# Substitutions in a nanobody against a Rha family transcriptional regulator

This site on a Rha family transcriptional regulator poses a mixed chemical problem: aromatic and aliphatic side chains lie among charged groups and exposed backbone. A binder has to cover the nonpolar surface while leaving the polar groups either paired or solvated.

Target sequence: MTPIERLVEYFGSQTKTAAALGVSQASVSYWATGITRMSADKAFLAEELTGGVITARELCSAPAQSTAA

Starting nanobody (VHH): QVQLQESGGGLVQPGGSLRLSCAASGFTSSNGVMSWVRQAPGEGREWVSDIFLIGGIIFYADSVKGRFTIARDNVKNTLYLLMDSLKSDDTAVYYCARRPPGISIKDEPLYHWGQGTQVTVSS

Co-folded model of the target and the binder:
């Protein structure tokens, strides 16, 4: 699972993740699909809110190269 | 050894109030998610409320919003559910649960569960 997918699973849904981070659900969807990157500020907030279960480093990393479907 | 013990259930009339408590012990981290989950007779489990222990973020099921309040006392390591405006539909066994850090939300058998406390709303 990607770090964004793990973050969404931690909170339970994209809607709950968005509420926790003070962003729109659409923003979380764009992060999960790779359309936009999560900002450093939101990545550090996510690390703090999860107690380090998901780190800002992994959230801010460039997406791993993968084969497109 | 993680232990969760619910208390405060009972018989109450419609429109009444109860406060449930969940005394928690045995975890070495203040991380994770604590929840109230209820099960009515012959029904599946229904999620009621969460509190995320880091940051204190709270979610409620729509069926209880505005009537129930989750709270935590970090000094006593106790989770509360304040239930107001109780209805017959709220009759259930109420469980306290903890999802440890790193456990998938889907892996409910791996959570820590209390034994439950009965809430009965009857005229």
């Amino acid at each position: 699972m990607t770090p964004i997918e793990r973050l969404v699973e931690y909170f339970g849904s994209q809607t709950k993740t968005a509420a926790a981070l003070g962003v729109s659900q659409a923003s979380v969807s764009y992060w999960a699909t790779g359309i936009t990157r999560m900002s450093a500020d939101k990545a550090f907030l996510a690390e703090e809110l999860t107690g380090g279960v998901i780190t800002a480093r992994e959230l801010c990393s460039a997406p791993a190269q993968s084969t497109a479907a | 050894q993680v232990q969760l013990q619910e208390s405060g259930g009972g018989l109450v009339q419609p429109g009444g109030s109860l406060r449930l408590s969940c005394a928690a012990s045995g975890f070495t981290s203040s991380n994770g998610v604590m929840s109230w989950v209820r099960q009515a007779p012959g029904e599946g489990r229904e999620w009621v409320s969460d509190i995320f222990l880091i940051g204190g973020i709270i979610f409620y099921a729509d069926s209880v919003k505005g009537r129930f309040t989750i709270a935590r006392d970090n000094v006593k390591n106790t989770l509360y559910l304040l239930m107001d405006s109780l209805k017959s539909d709220d009759t259930a066994v109420y469980y306290c649960a903890r999802r440890p850090p790193g456990i998938s939300i889907k892996d409910e058998p791996l959570y820590h569960w209390g034994q439950g406390t009965q809430v009965t709303v009857s005229s």

All complexes are modelled, and the binding outcomes drawn from them are predictions rather than measurements. Numbering is sequential along each chain and follows no antibody scheme.

In the starting complex, the binder's CDR2 covers target Tyr10, Phe11, Ala19, Ala20 and Leu49, and its Asp50 forms a salt bridge with target Lys16. Asn31 of CDR1 hydrogen-bonds to target Tyr10 and the backbone of Thr50, while CDR3 bonds to target Glu9 and the backbone of Tyr10. Each mutant is built on and compared with the running best, initially this design.

## I105R

Ile105 in CDR3 grazes target Glu9 and Gly12. With arginine here, the rank is about the same. Arg105 rests against both residues, but binder Asp50 loses its salt bridge, so gain and loss may cancel.

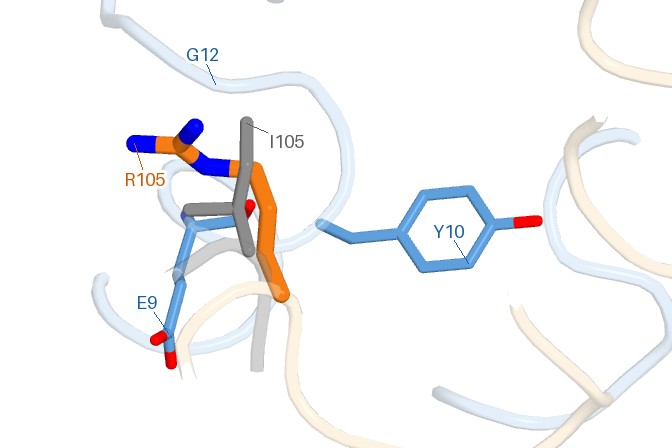
I105R near target Glu9, Tyr10 and Gly12, with the old side chain gray, the new one orange and target residues blue. In every panel, a dashed line is a polar contact in that particular model; the discussion ignores those that don't recur across predictions.

## I54H

Ile54 in CDR2 lies against target Leu49. The histidine mutant ranks worse. His54 hydrogen-bonds to the backbone of target Glu48 and contacts Thr50 and Gly51, which apparently does not repay the lost nonpolar contact with Leu49.

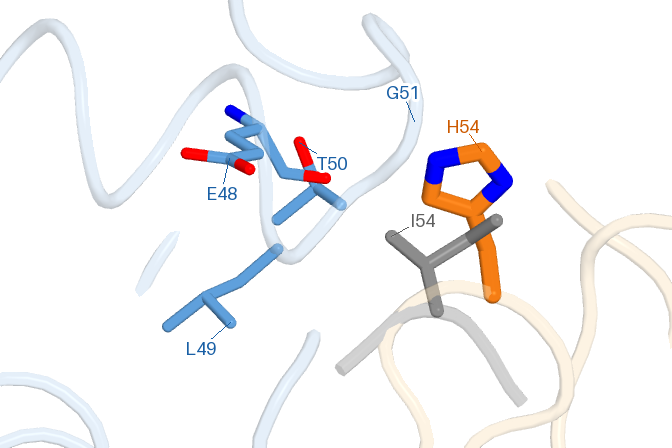
I54H beside target Glu48, Leu49, Thr50 and Gly51.

## R99L

Arg99 in CDR3 hydrogen-bonds to the backbone of target Tyr10. Predicted affinity is lower with leucine. Its side chain cannot donate that bond and finds no lasting contact. Binder Ser104 also loses its bond to target Glu9, suggesting that arginine helps position the loop.

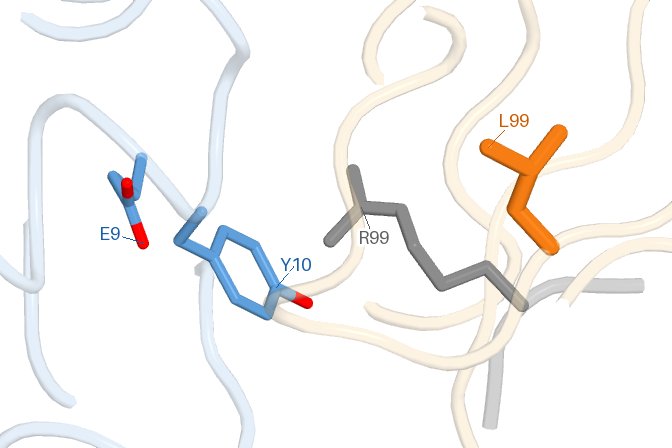
R99L with target Glu9 and Tyr10.

## I57Y

Tyrosine replaces Ile57 of CDR2, which contacts target Ala20 and Leu49. This mutant underperforms in silico. Its binding pose is uncertain, so crowding by the larger ring is only a possible explanation.

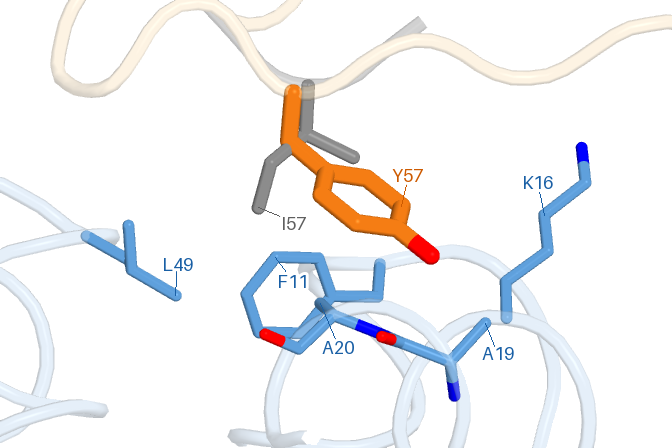
I57Y among target Phe11, Lys16, Ala19, Ala20 and Leu49.

## I54V

Valine shortens binder Ile54, the neighbour of target Leu49, by one carbon. The mutant ranks level with the running best and is not kept. Val54 retains Leu49 and also meets target Gly51, so a smaller aliphatic group seems sufficient.

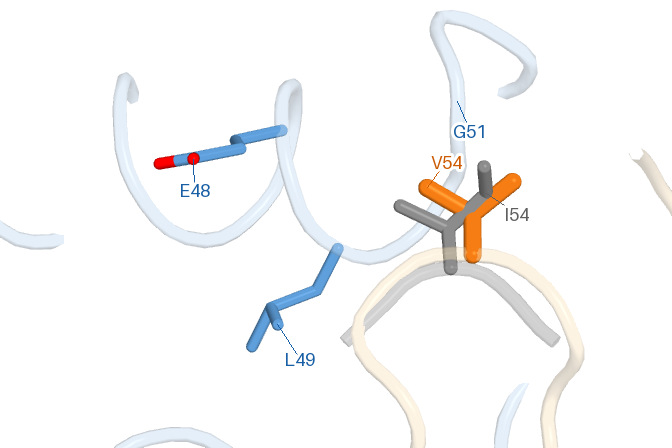
I54V beside target Glu48, Leu49 and Gly51.

## P101K

Pro101 in CDR3 makes only marginal contact with target Val53. Lysine leaves predicted affinity essentially unchanged. It lies against Val53 and hydrogen-bonds to the backbone of target Gly51, gains perhaps offset by the loss of proline's rigidity.

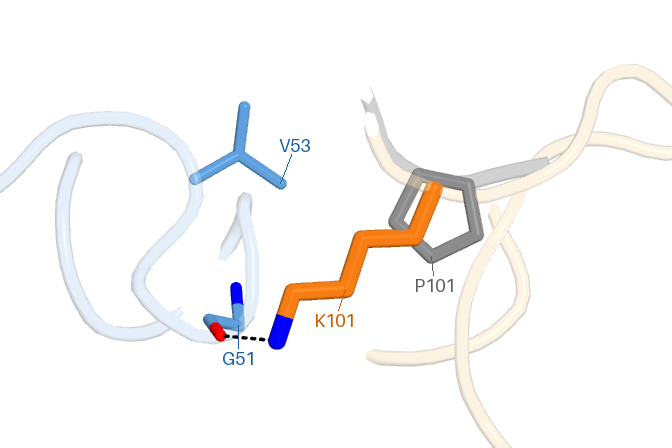
P101K with target Gly51 and Val53.

## K106R

Lys106 in CDR3 has no persistent contact with the target. The arginine mutant ranks neither higher nor lower. Arg106 keeps the positive charge and only brushes target Glu9, probably too lightly to matter.

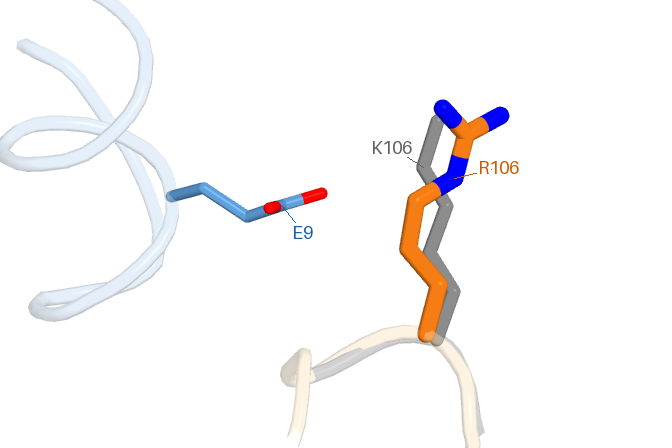
K106R near target Glu9.

## F52W

Phe52 in CDR2 sits against the target's aromatic pair, Tyr10 and Phe11. Tryptophan is predicted to destabilize the complex. The mutant cannot be placed reliably, although a plausible reading is that the larger indole does not fit where a phenyl ring does.

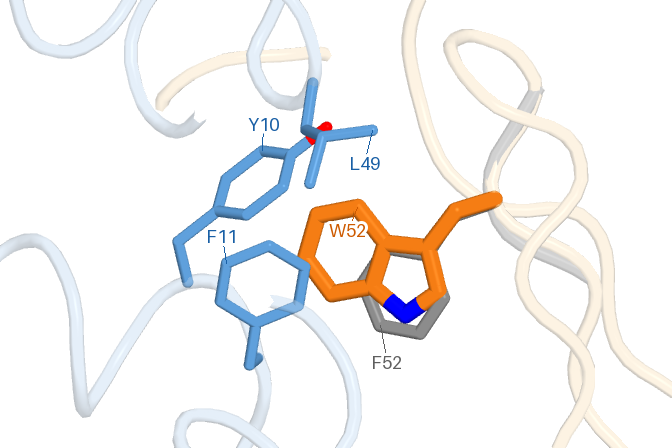
F52W laid onto the earlier design's pose, with target Tyr10, Phe11 and Leu49.

## I57Q

Glutamine replaces binder Ile57 against target Ala20 and Leu49. The mutant ranks better and replaces the starting design as the running best. Gln57 touches the same two residues, so the contacts do not explain the gain. Its flexible chain may preserve packing while offering an amide to water, without tyrosine's bulk.

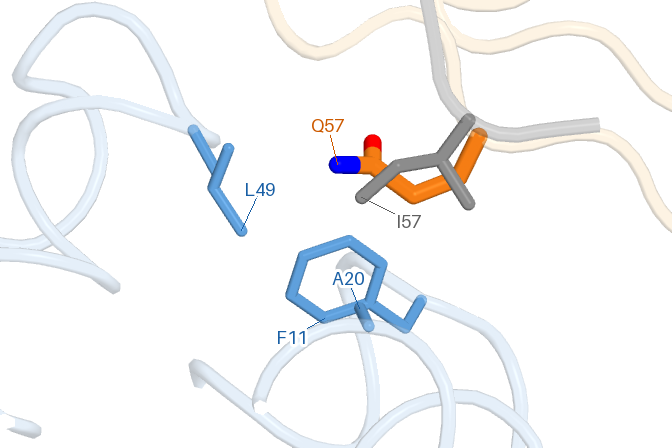
I57Q with target Phe11, Ala20 and Leu49.

## S104N on I57Q

Ser104 in CDR3 hydrogen-bonds to target Glu9. Asparagine performs about equally in silico and is not carried forward. It keeps the bond and adds packing against Glu9, with no evident benefit.

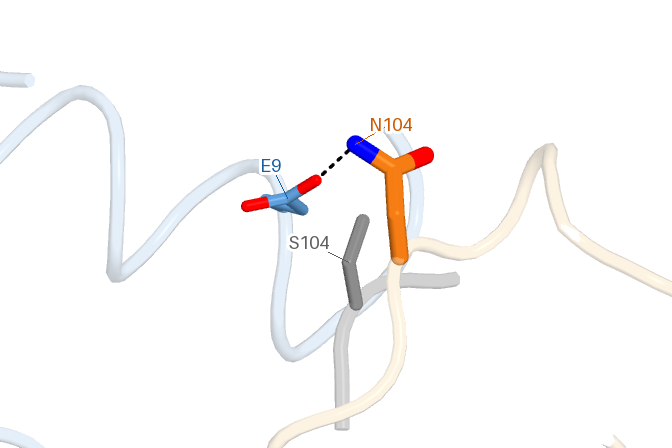
S104N beside target Glu9.

## I105V

Binder Ile105, in glancing contact with target Glu9 and Gly12, becomes valine. Predicted affinity is higher, making I57Q/I105V the running best. Val105 settles against Gly12, and its backbone hydrogen-bonds to Glu9. Because glycine has no side chain, a compact partner may let the two main chains approach more closely.

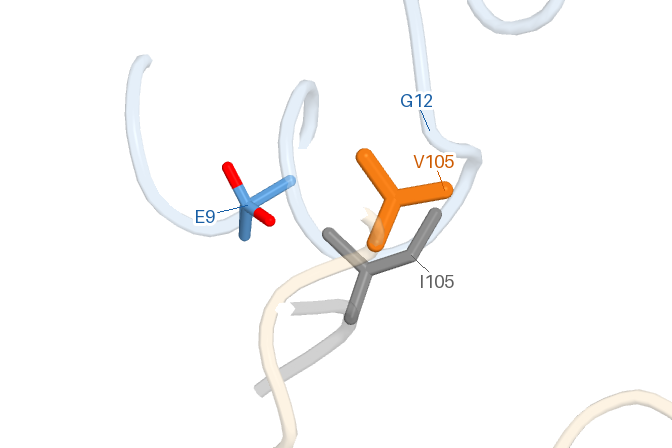
I105V with target Glu9 and Gly12.

## S104N on I57Q/I105V

Binder Ser104, now next to valine, still bonds to target Glu9. The asparagine mutant ties approximately with the running best, and serine stays. Asn104 again both bonds to and lies against Glu9, suggesting that either polar group serves in this setting.

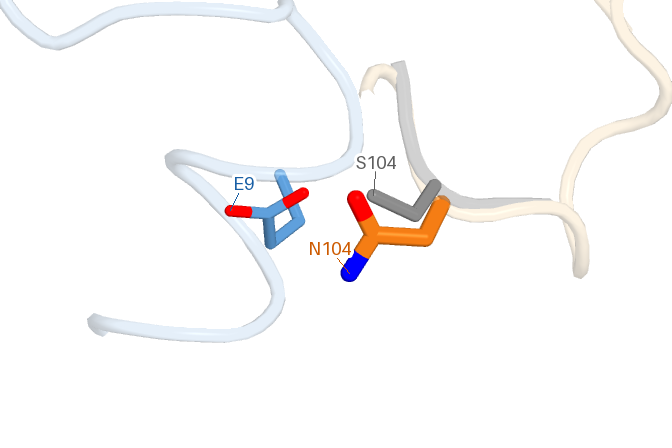
S104N near target Glu9.

## P100D

Pro100 in CDR3 makes no stable contact with the target. Aspartate is predicted to stabilize the complex, and I57Q/P100D/I105V becomes the running best. Asp100 is no more engaged with the target, but neighbouring Pro101 now rests on target Val53. The effect is probably indirect, with removal of a proline letting the loop adjust.

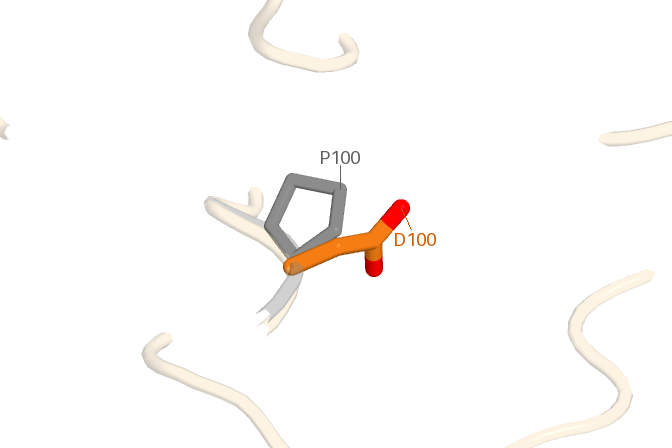
P100D, with no target residue close enough to be drawn.

## S104N on I57Q/P100D/I105V

Asparagine replaces binder Ser104, the hydrogen-bond partner of target Glu9, in the loop that now carries Asp100. The mutant ranks far worse. Asn104 has no lasting contact, binder Arg99 and Val105 lose their bonds to Glu9, and binder Ile54 loses its current contact with target Gly51. The adjusted loop may have no room for a residue it previously tolerated.

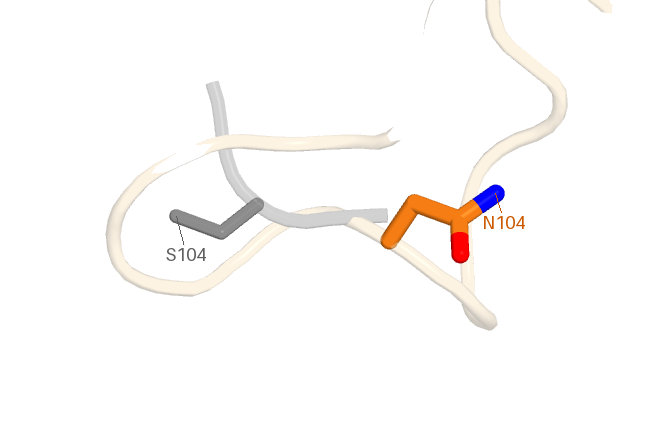
S104N, with the old binder laid onto the new pose and no target residue near enough to draw.

## L110S

Leu110 in CDR3 has no regular partner on the target. Serine makes little difference to predicted affinity and is not retained. Ser110 likewise forms no sustained contact, consistent with a position outside the interface.

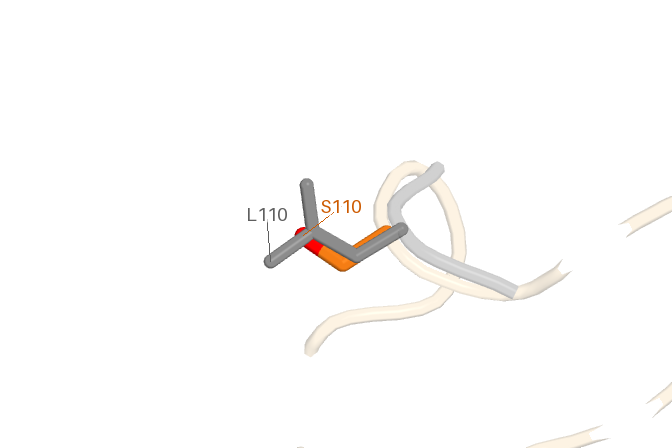
L110S, with no target residue within drawing range.

## V105T

Binder Val105 contacts target Gly12 and bonds through its backbone to Glu9. Predicted affinity is much lower with threonine. Thr105 merely grazes target Met1, while binder Ser104 loses Glu9 and binder Phe59 loses target Ala19. Threonine nearly matches valine in shape, so the likely cause is a hydroxyl that is costly to desolvate where a methyl sat. Arginine, tolerated earlier, carries its polar group much farther from the backbone.

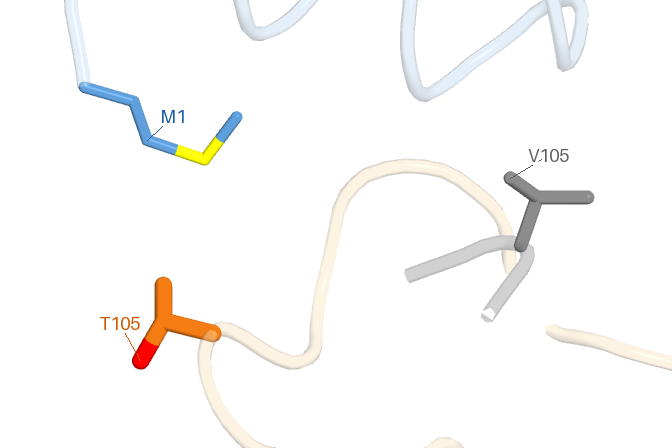
V105T near target Met1, with the old binder laid onto the new pose.

## G32W

Gly32 in CDR1 lightly touches target Tyr10. The tryptophan mutant underperforms by a wide margin in silico. Trp32 gains no firm contact, and hydrogen bonds to the target backbone disappear in every CDR: binder Asn31 to target Thr50, binder Gly55 to target Leu49, and binder Arg99 to target Glu9. The bulky ring probably displaces the nanobody as a whole.

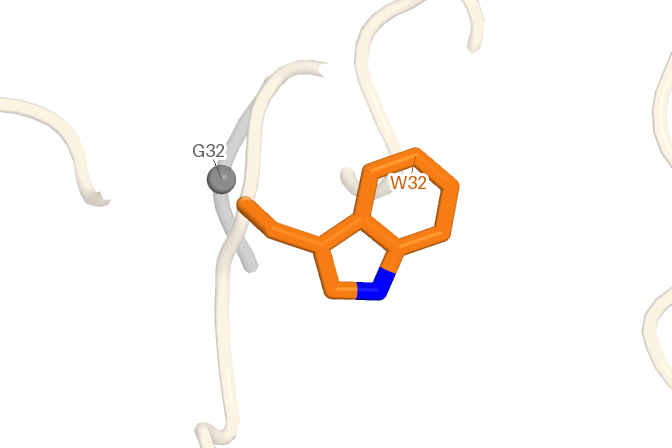
G32W, with no target residue close enough to appear.

## The I57Q/P100D/I105V design

The best design overall carries I57Q/P100D/I105V. It ranks far better than the start, and its interface is predicted with confidence.

Final sequence: QVQLQESGGGLVQPGGSLRLSCAASGFTSSNGVMSWVRQAPGEGREWVSDIFLIGGQIFYADSVKGRFTIARDNVKNTLYLLMDSLKSDDTAVYYCARRDPGISVKDEPLYHWGQGTQVTVSS

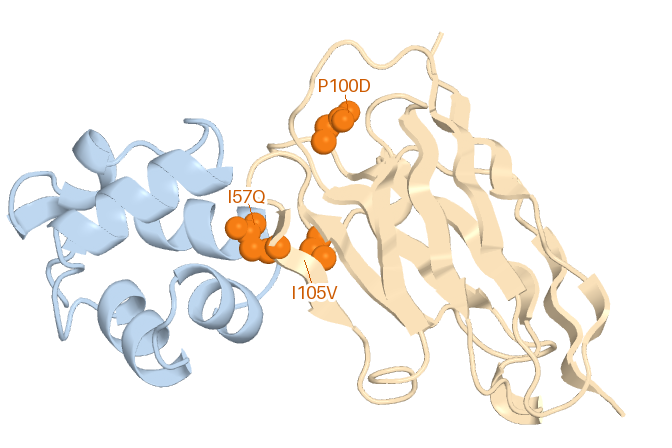
The whole final complex, with the target pale blue, the binder pale orange and the side chains of I57Q/P100D/I105V as orange spheres.

## What the target wants from a binder

The predictions favor moderately sized CDR2 side chains over the target's helices: Phe52 on target Tyr10 and Phe11, isoleucine or valine at 54 near target Leu49 and Gly51, and glutamine at 57 against target Ala20 and Leu49. Binder Asp50, Phe59 and framework Trp47 surround target Lys16, although no substitution tests them.

They also favor hydrogen bonds to the target backbone from binder Asn31, Gly55 and Arg99. Around target Glu9 and Gly12, the preferred binder pair is a small, polar Ser104 and a compact, nonpolar Val105, while Asp100 appears to help CDR3 indirectly.

On the binder, the predictions disfavor larger aromatic residues at 32, 52 and 57, histidine at 54, leucine at 99, threonine at 105 and, once Asp100 is present, asparagine at 104. Extra contacts alone do not reliably raise predicted affinity; a close fit that preserves the backbone hydrogen bonds appears to matter more.